Biochemist: The target is a DUF4258 domain-containing protein from Betaproteobacteria: MSHTIQHTDAIATACRGIAMQISNHALTQMKQRAITGSTIHYLIEWGRKAYDHKGAVIRYFDKTRRIQLRKHVGASHVKQLENQLNAYVVVSTSGQIITVGHRYKRILRN

The starting design is a 67-residue minibinder: NPRLERRFAPLSRAELEQTLRNLDASLARVERVFGGSRDEGNQSFVRWFRRKVAENAAAVRAVLAAQ

Predicted complex (target, then binder):
């Protein structure tokens, strides 16, 4: 019990908020959910941060961040990514990209 | 990069070495999956991710050298 927690905590603390790794699960989700590498890059650099109940970081584009993204990469790039602007990425407390998906509310209504 | 070095400074030598192994494995996985892709978005991601790994690895190595 104590040995596992101590090793994980120290490295995780140093890596918190840094997207230093990506899981096989996240790589599979990018393909299955049609989320390109550029979208992941932009989410991590310019996305809004939110935290889940365990301290993982969720990065996403709200209205303001989509405007800022257009200023950073240009309107043409944003148009190329228009179907991915509802995407999000989750970075674990150890700095690993673990989840990639689209922000949809339809499933949660039932 | 002094900001990154400060993040890694509290780690022990063993933890710093494990962090380097984690960075190497992560980059290798990204390059294996996307390195041969003809999609410019995937190649842009690989280039960006490689730079991030290199920056963090350099900071970890600087901390190791100071111990």
């Amino acid at each position: 019990m104590s040995h596992t927690i101590q090793h994980t905590d120290a490295i995780a603390t140093a890596c918190r908020g840094i997207a230093m790794q990506i899981s096989n699960h996240a790589l599979t989700q990018m393909k299955q959910r049609a989320i390109t590498g550029s979208t992941i890059h932009y989410l991590i650099e310019w996305g809004r941060k939110a935290y889940d109940h365990k301290g993982a970081v969720i990065r996403y584009f709200d209205k303001t961040r989509r405007i800022q993204l257009r200023k950073h990469v240009g309107a043409s790039h944003v148009k190329q990514l228009e179907n991915q602007l509802n995407a999000y990425v989750v970075v674990s407390t150890s700095g690993q990209i673990i989840t990639v998906g689209h922000r949809y509310k339809r499933i949660l209504r039932n | 990069n002094p900001r990154l070095e400060r993040r890694f400074a509290p780690l022990s030598r063993a933890e710093l070495e494990q962090t380097l192994r984690n960075l190497d494995a992560s980059l290798a996985r990204v390059e294996r999956v996307f390195g041969g892709s003809r999609d410019e978005g995937n190649q842009s991601f690989v280039r960006w991710f490689r730079r991030k790994v290199a920056e963090n690895a350099a900071a970890v190595r600087a901390v190791l050298a100071a111990q």

How does it sit?

Structural biologist: Its first helix places Arg7 against the target backbone at Ala14 and Arg16. Its second runs along target Ile11, Met20 and Leu27, while its third reaches from target Met20 to the helix bearing His41 and Glu45. All the structures and changes in binding described here are predictions rather than measurements.

Biochemist: What happens on changing binder lysine 52 to isoleucine, in helix 3?

Structural biologist: That is expected to help, and the mutant becomes the current lead. A salt bridge with target Glu45 gives way to packing against target Met20. Covering that nonpolar side chain may be worth more than the charge pair.

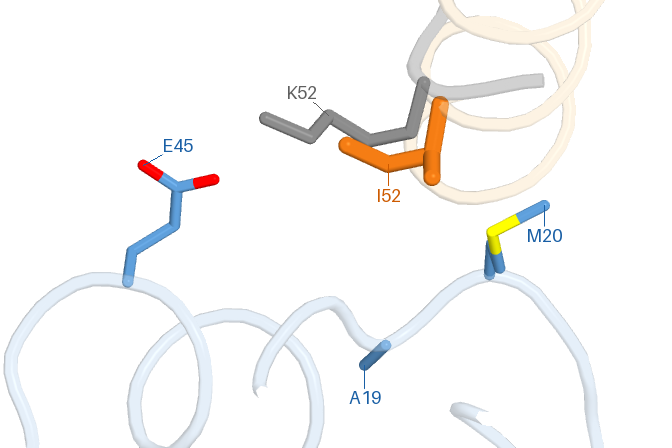
Lysine 52 to isoleucine near target Ala19, Met20 and Glu45, with the old side chain gray, the new orange and target residues blue. The close-ups each come from a single predicted structure, whose polar contacts are dashed; only those that persist from model to model count as bonds in the text.

Biochemist: And valine 60 to isoleucine, further along that helix?

Structural biologist: The calculation strongly favors it, so it is carried forward. Neither side chain holds a steady target contact. Elsewhere, binder Leu11 replaces Gln18 against target Ile11, and binder Phe8 leaves target Ala14. The extra carbon might improve internal packing, but the contacts don't explain so large a gain.

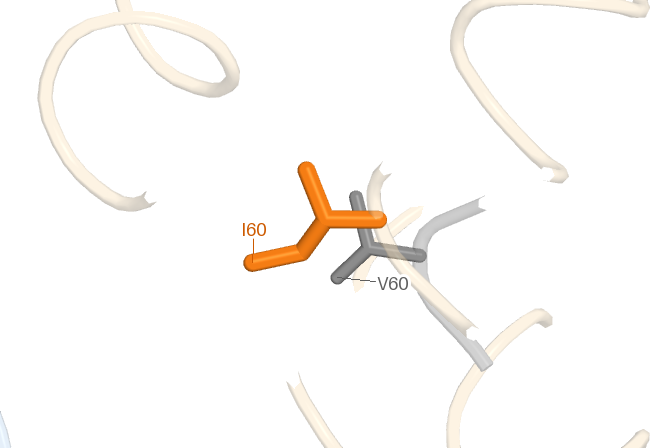
Valine 60 to isoleucine, with no target residue close enough to draw.

Biochemist: What about asparagine 56 to aspartate, also in helix 3?

Structural biologist: It is expected to hurt badly, and is dropped. Asn56 lies against target Met20, whereas aspartate hydrogen-bonds to that residue's backbone and touches target Ala19. Placing a charge beside this nonpolar patch probably costs more than the bond repays.

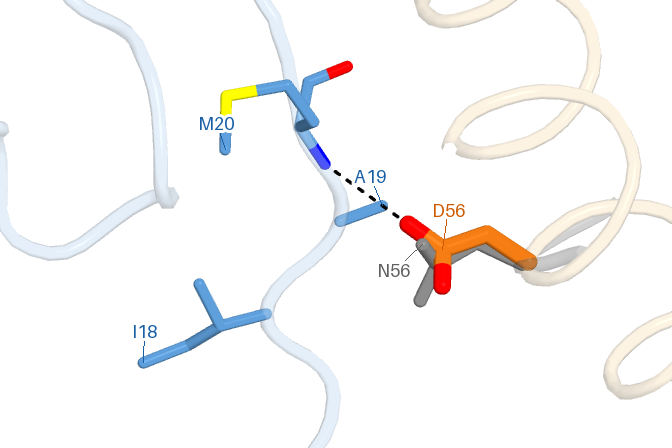
Asparagine 56 to aspartate beside target Ile18, Ala19 and Met20.

Biochemist: Phenylalanine 8 to proline in helix 1, together with glutamate 15 to aspartate in helix 2?

Structural biologist: The pair is strongly disfavored. Binder position 8 loses target Met20, and position 15 loses target His7 and Ile11. The pose shifts, and binder Arg7 gives up its hydrogen bonds. Proline may distort the helix and aspartate may be too short, but their effects can't be separated.

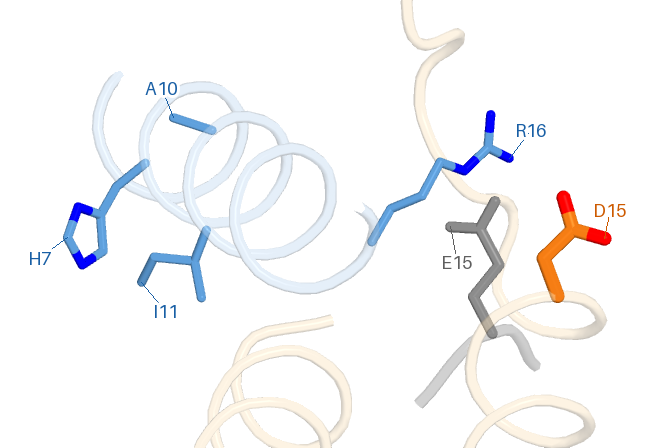
Glutamate 15 to aspartate with target His7, Ala10, Ile11 and Arg16.

Biochemist: How does aspartate 39 to asparagine fare, in a binder loop?

Structural biologist: It makes little predicted difference, so the current lead stays. Either residue only grazes target Thr36, suggesting the charge matters little there.

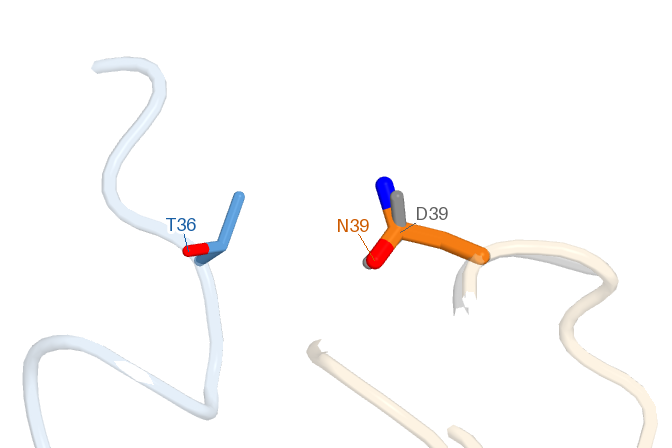
Aspartate 39 to asparagine beside target Thr36.

Biochemist: Valine 53 to isoleucine, in helix 3?

Structural biologist: The calculation heavily disfavors it. Both side chains just brush target Met20, while binder Glu15 loses its hydrogen bond to target His7. Perhaps there is no room for added bulk, though the local contacts offer no clear explanation.

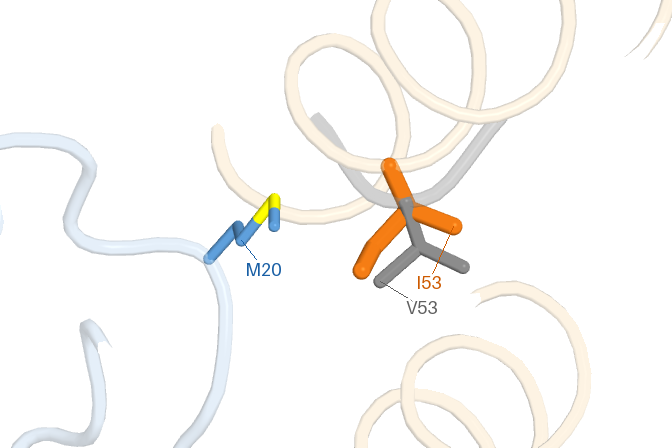
Valine 53 to isoleucine next to target Met20.

Biochemist: And arginine 32 to threonine, in helix 2?

Structural biologist: That comes out roughly neutral and isn't kept. A hydrogen bond to target Asn24 disappears with nothing in its place, so it seems dispensable.

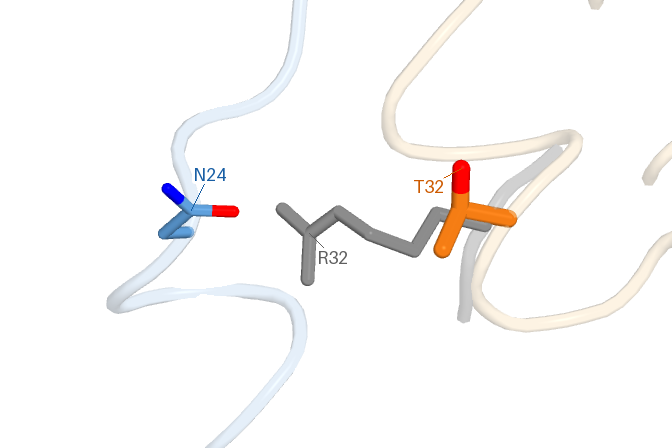
Arginine 32 to threonine near target Asn24.

Biochemist: What does arginine 7 to valine do in helix 1?

Structural biologist: It is expected to hurt. Valine still touches target Ile18 and adds packing against Ala14, but its side chain cannot hydrogen-bond to the target backbone at Ala14 and Arg16. Nonpolar contact apparently doesn't replace those bonds.

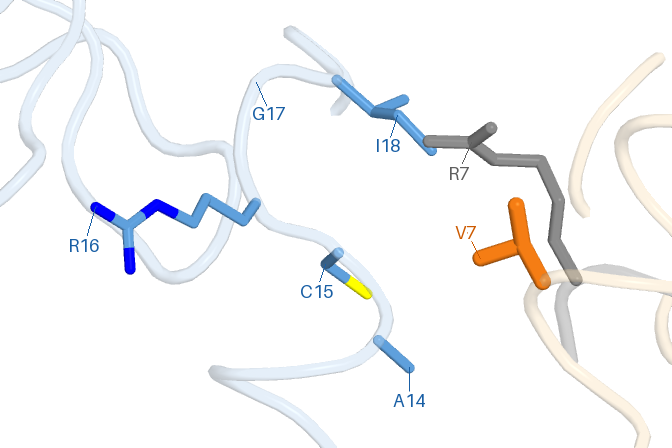
Arginine 7 to valine along target Ala14 through Ile18.

Biochemist: Leucine 4 to phenylalanine, in the same helix?

Structural biologist: This swap is disfavored. Leucine skims target Ile18, while the ring finds no lasting partner. Binder Phe8 regains target Ala14, so the contacts leave the setback largely unexplained.

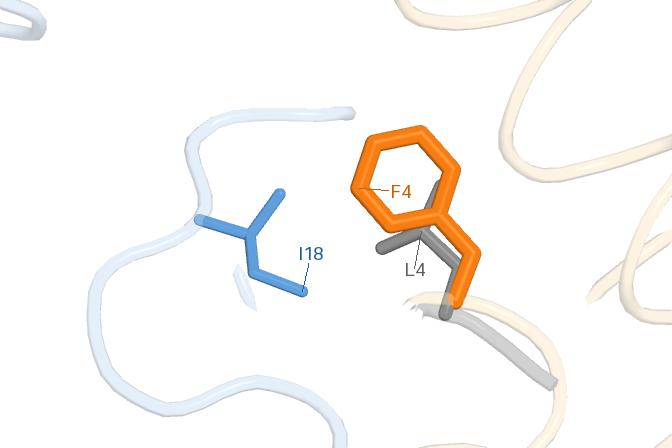
Leucine 4 to phenylalanine near target Ile18.

Biochemist: How about valine 30 to alanine, in helix 2?

Structural biologist: The calculation disfavors it. Both residues make only glancing contact with target Ile22 and Leu27. Valine may fill space that supports the neighboring interface residues.

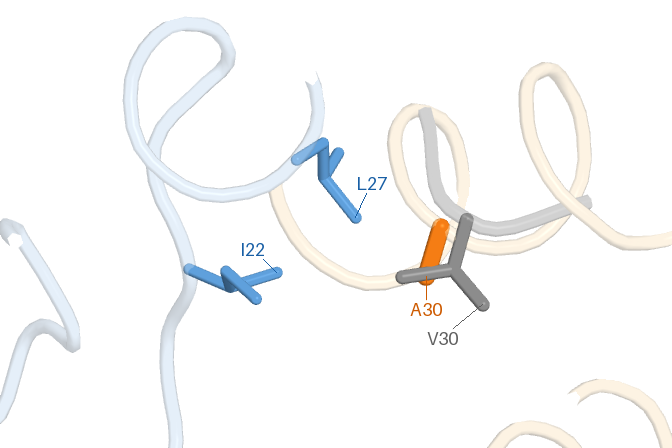
Valine 30 to alanine with target Ile22 and Leu27.

Biochemist: And next door, arginine 29 to phenylalanine?

Structural biologist: That is expected to hurt severely. Arginine hydrogen-bonds to the backbone of target Ile22 and rests against target Asn24. A phenyl ring cannot donate that bond, which may be the trouble, but the mutant can't be placed reliably enough to read new contacts.

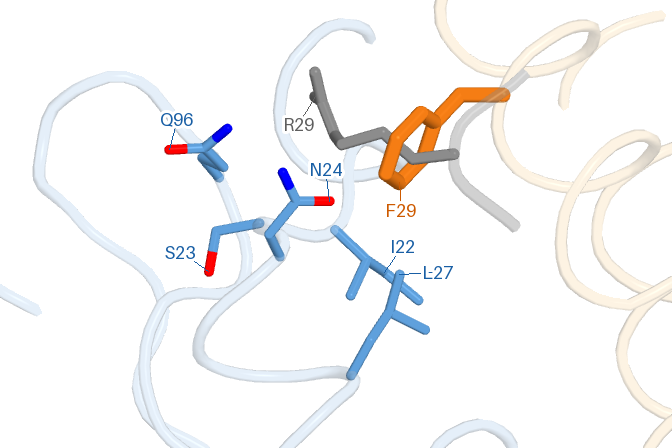
Arginine 29 to phenylalanine near target Ile22, Ser23, Asn24 and Leu27.

Biochemist: What about arginine 7 to glutamate?

Structural biologist: It is strongly disfavored. The bonds to the target backbone and the packing on target Ile18 vanish, leaving a faint touch on target Thr13. Backbone carbonyls need a hydrogen-bond donor. Glutamate, like valine, offers none, and its negative charge may also repel them.

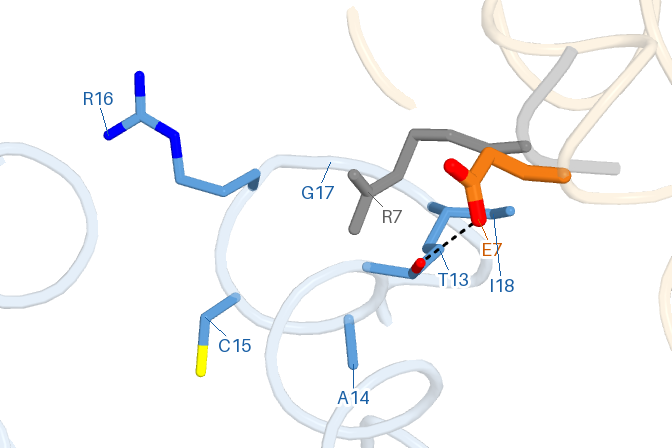
Arginine 7 to glutamate along target Thr13 through Ile18.

Biochemist: Leucine 23 to threonine in helix 2, with tryptophan 48 to leucine in helix 3?

Structural biologist: Together they are expected to help, and this mutant becomes the current lead. Position 23 trades packing on target Met20 for a hydrogen bond to target Gln21. Leu48 lacks tryptophan's hydrogen bonds to target His41 and Glu45, but nestles against both and against Ile44. Binder Ser44 now bonds to that histidine, perhaps compensating. Neither swap can be credited alone.

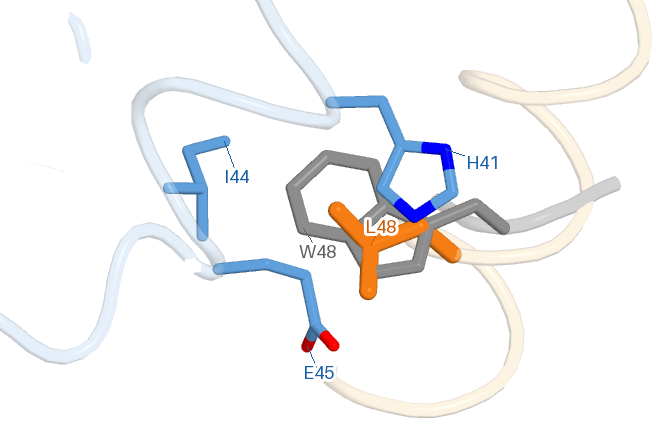
Tryptophan 48 to leucine against target His41, Ile44 and Glu45.

Biochemist: Serine 44 to asparagine with phenylalanine 45 to serine, both in helix 3?

Structural biologist: The calculation strongly disfavors the pair and yields no trustworthy pose. In the current lead, Ser44 bonds to target His41 and Phe45 covers target Gly37 and Ile40. Removing the ring could leave a hollow, though asparagine might also fit poorly.

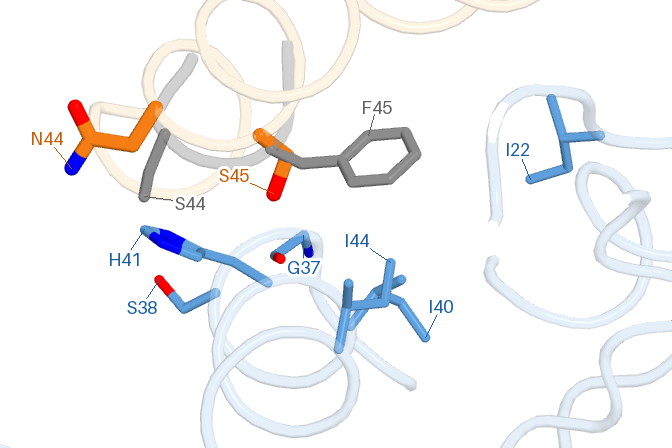
Serine 44 to asparagine and phenylalanine 45 to serine, overlaid on the earlier pose near target Gly37, Ile40 and His41.

Biochemist: How does arginine 7 to glutamate fare with Thr23 and Leu48 in place?

Structural biologist: Again it is expected to hurt badly. It removes the side chain that bonds to the backbone of target Ala14 and Arg16, and this time no dependable placement emerges.

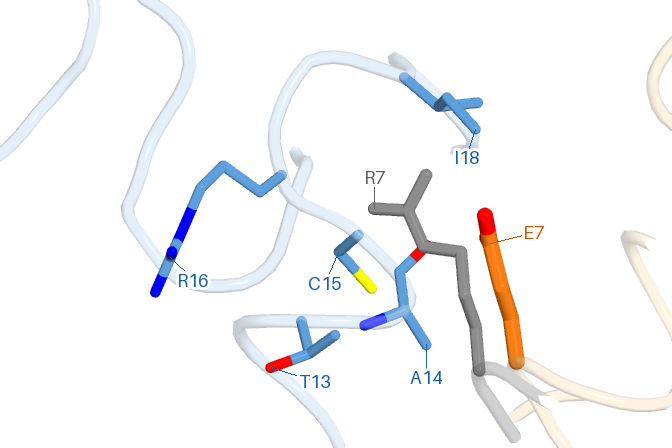
Arginine 7 to glutamate near target Ala14, Arg16 and Ile18.

Biochemist: And asparagine 56 to aspartate on this lead?

Structural biologist: It remains heavily disfavored. Asn56 still lies against target Met20, while the mutant's pose is too uncertain to interpret. That is consistent with a negative charge being unwelcome there.

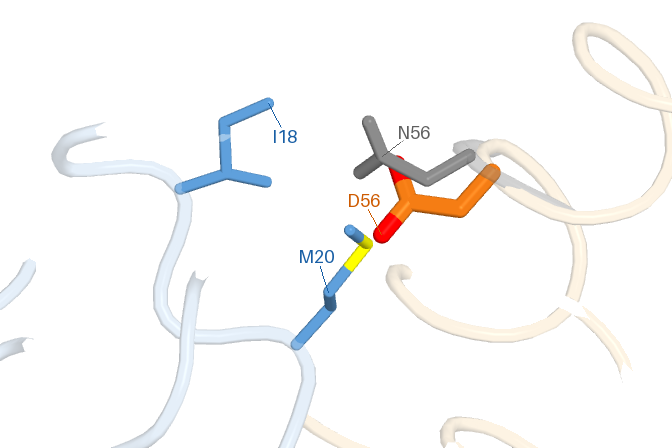
Asparagine 56 to aspartate, overlaid on the earlier pose beside target Ile18 and Met20.

Biochemist: What about arginine 7 to glutamate combined with leucine 48 to tryptophan?

Structural biologist: That mutant is disfavored by a wide margin, so the current lead stands. Tryptophan recovers its hydrogen bonds to target His41 and Glu45, but Glu7 keeps only the packing on target Ile18. Given how glutamate fares alone, it is the likely main cause.

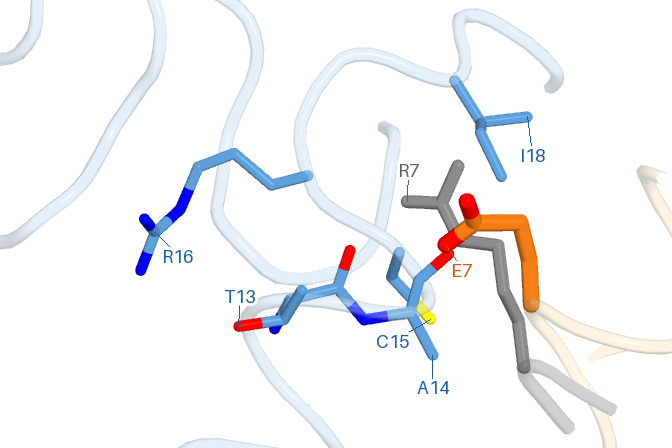
Arginine 7 to glutamate with target Thr13, Ala14, Arg16 and Ile18.

Biochemist: Which design comes out best overall?

Structural biologist: The one carrying Thr23, Leu48, Ile52 and Ile60, which is strongly favored over the start and has a confidently predicted interface: NPRLERRFAPLSRAELEQTLRNTDASLARVERVFGGSRDEGNQSFVRLFRRIVAENAAAIRAVLAAQ

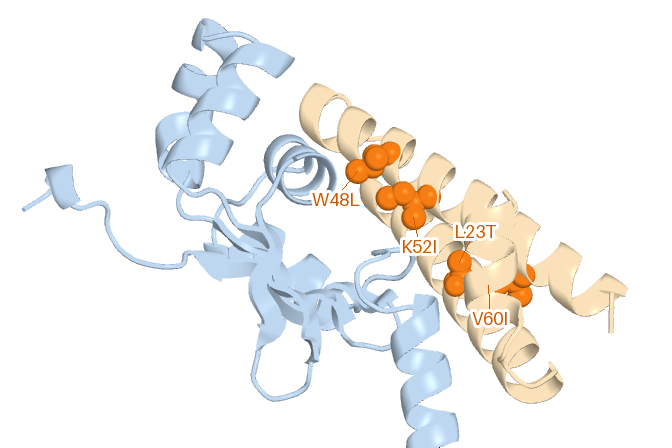
The final complex, with the target pale blue, the binder pale orange and side chains that differ from the start as orange spheres.

Biochemist: So what does this target want from a binder?

Structural biologist: The predictions favor hydrogen-bond donors for its accessible backbone: binder Arg7 for target Ala14 and Arg16, and binder Arg29 for target Ile22. Around target Met20 they favor uncharged, mostly nonpolar cover, supplied by binder Phe8, Phe49, Ile52, Val53 and Asn56.

On the target helix bearing His41, the favored design packs Phe45 and Leu48 and adds a hydrogen bond from Ser44. Leu48 is supported only in combination with Thr23, whose small polar side chain meets target Gln21. Binder Glu15 reaches target His7, and isoleucine is preferred to valine at binder position 60 despite making no steady contact.

In the binder, the predictions argue against glutamate or valine at 7, phenylalanine at 29, aspartate at 56, extra bulk at 4 or 53, and trimming Val30. They also disfavor the paired swaps that remove Phe8 with Glu15, or Ser44 with Phe45.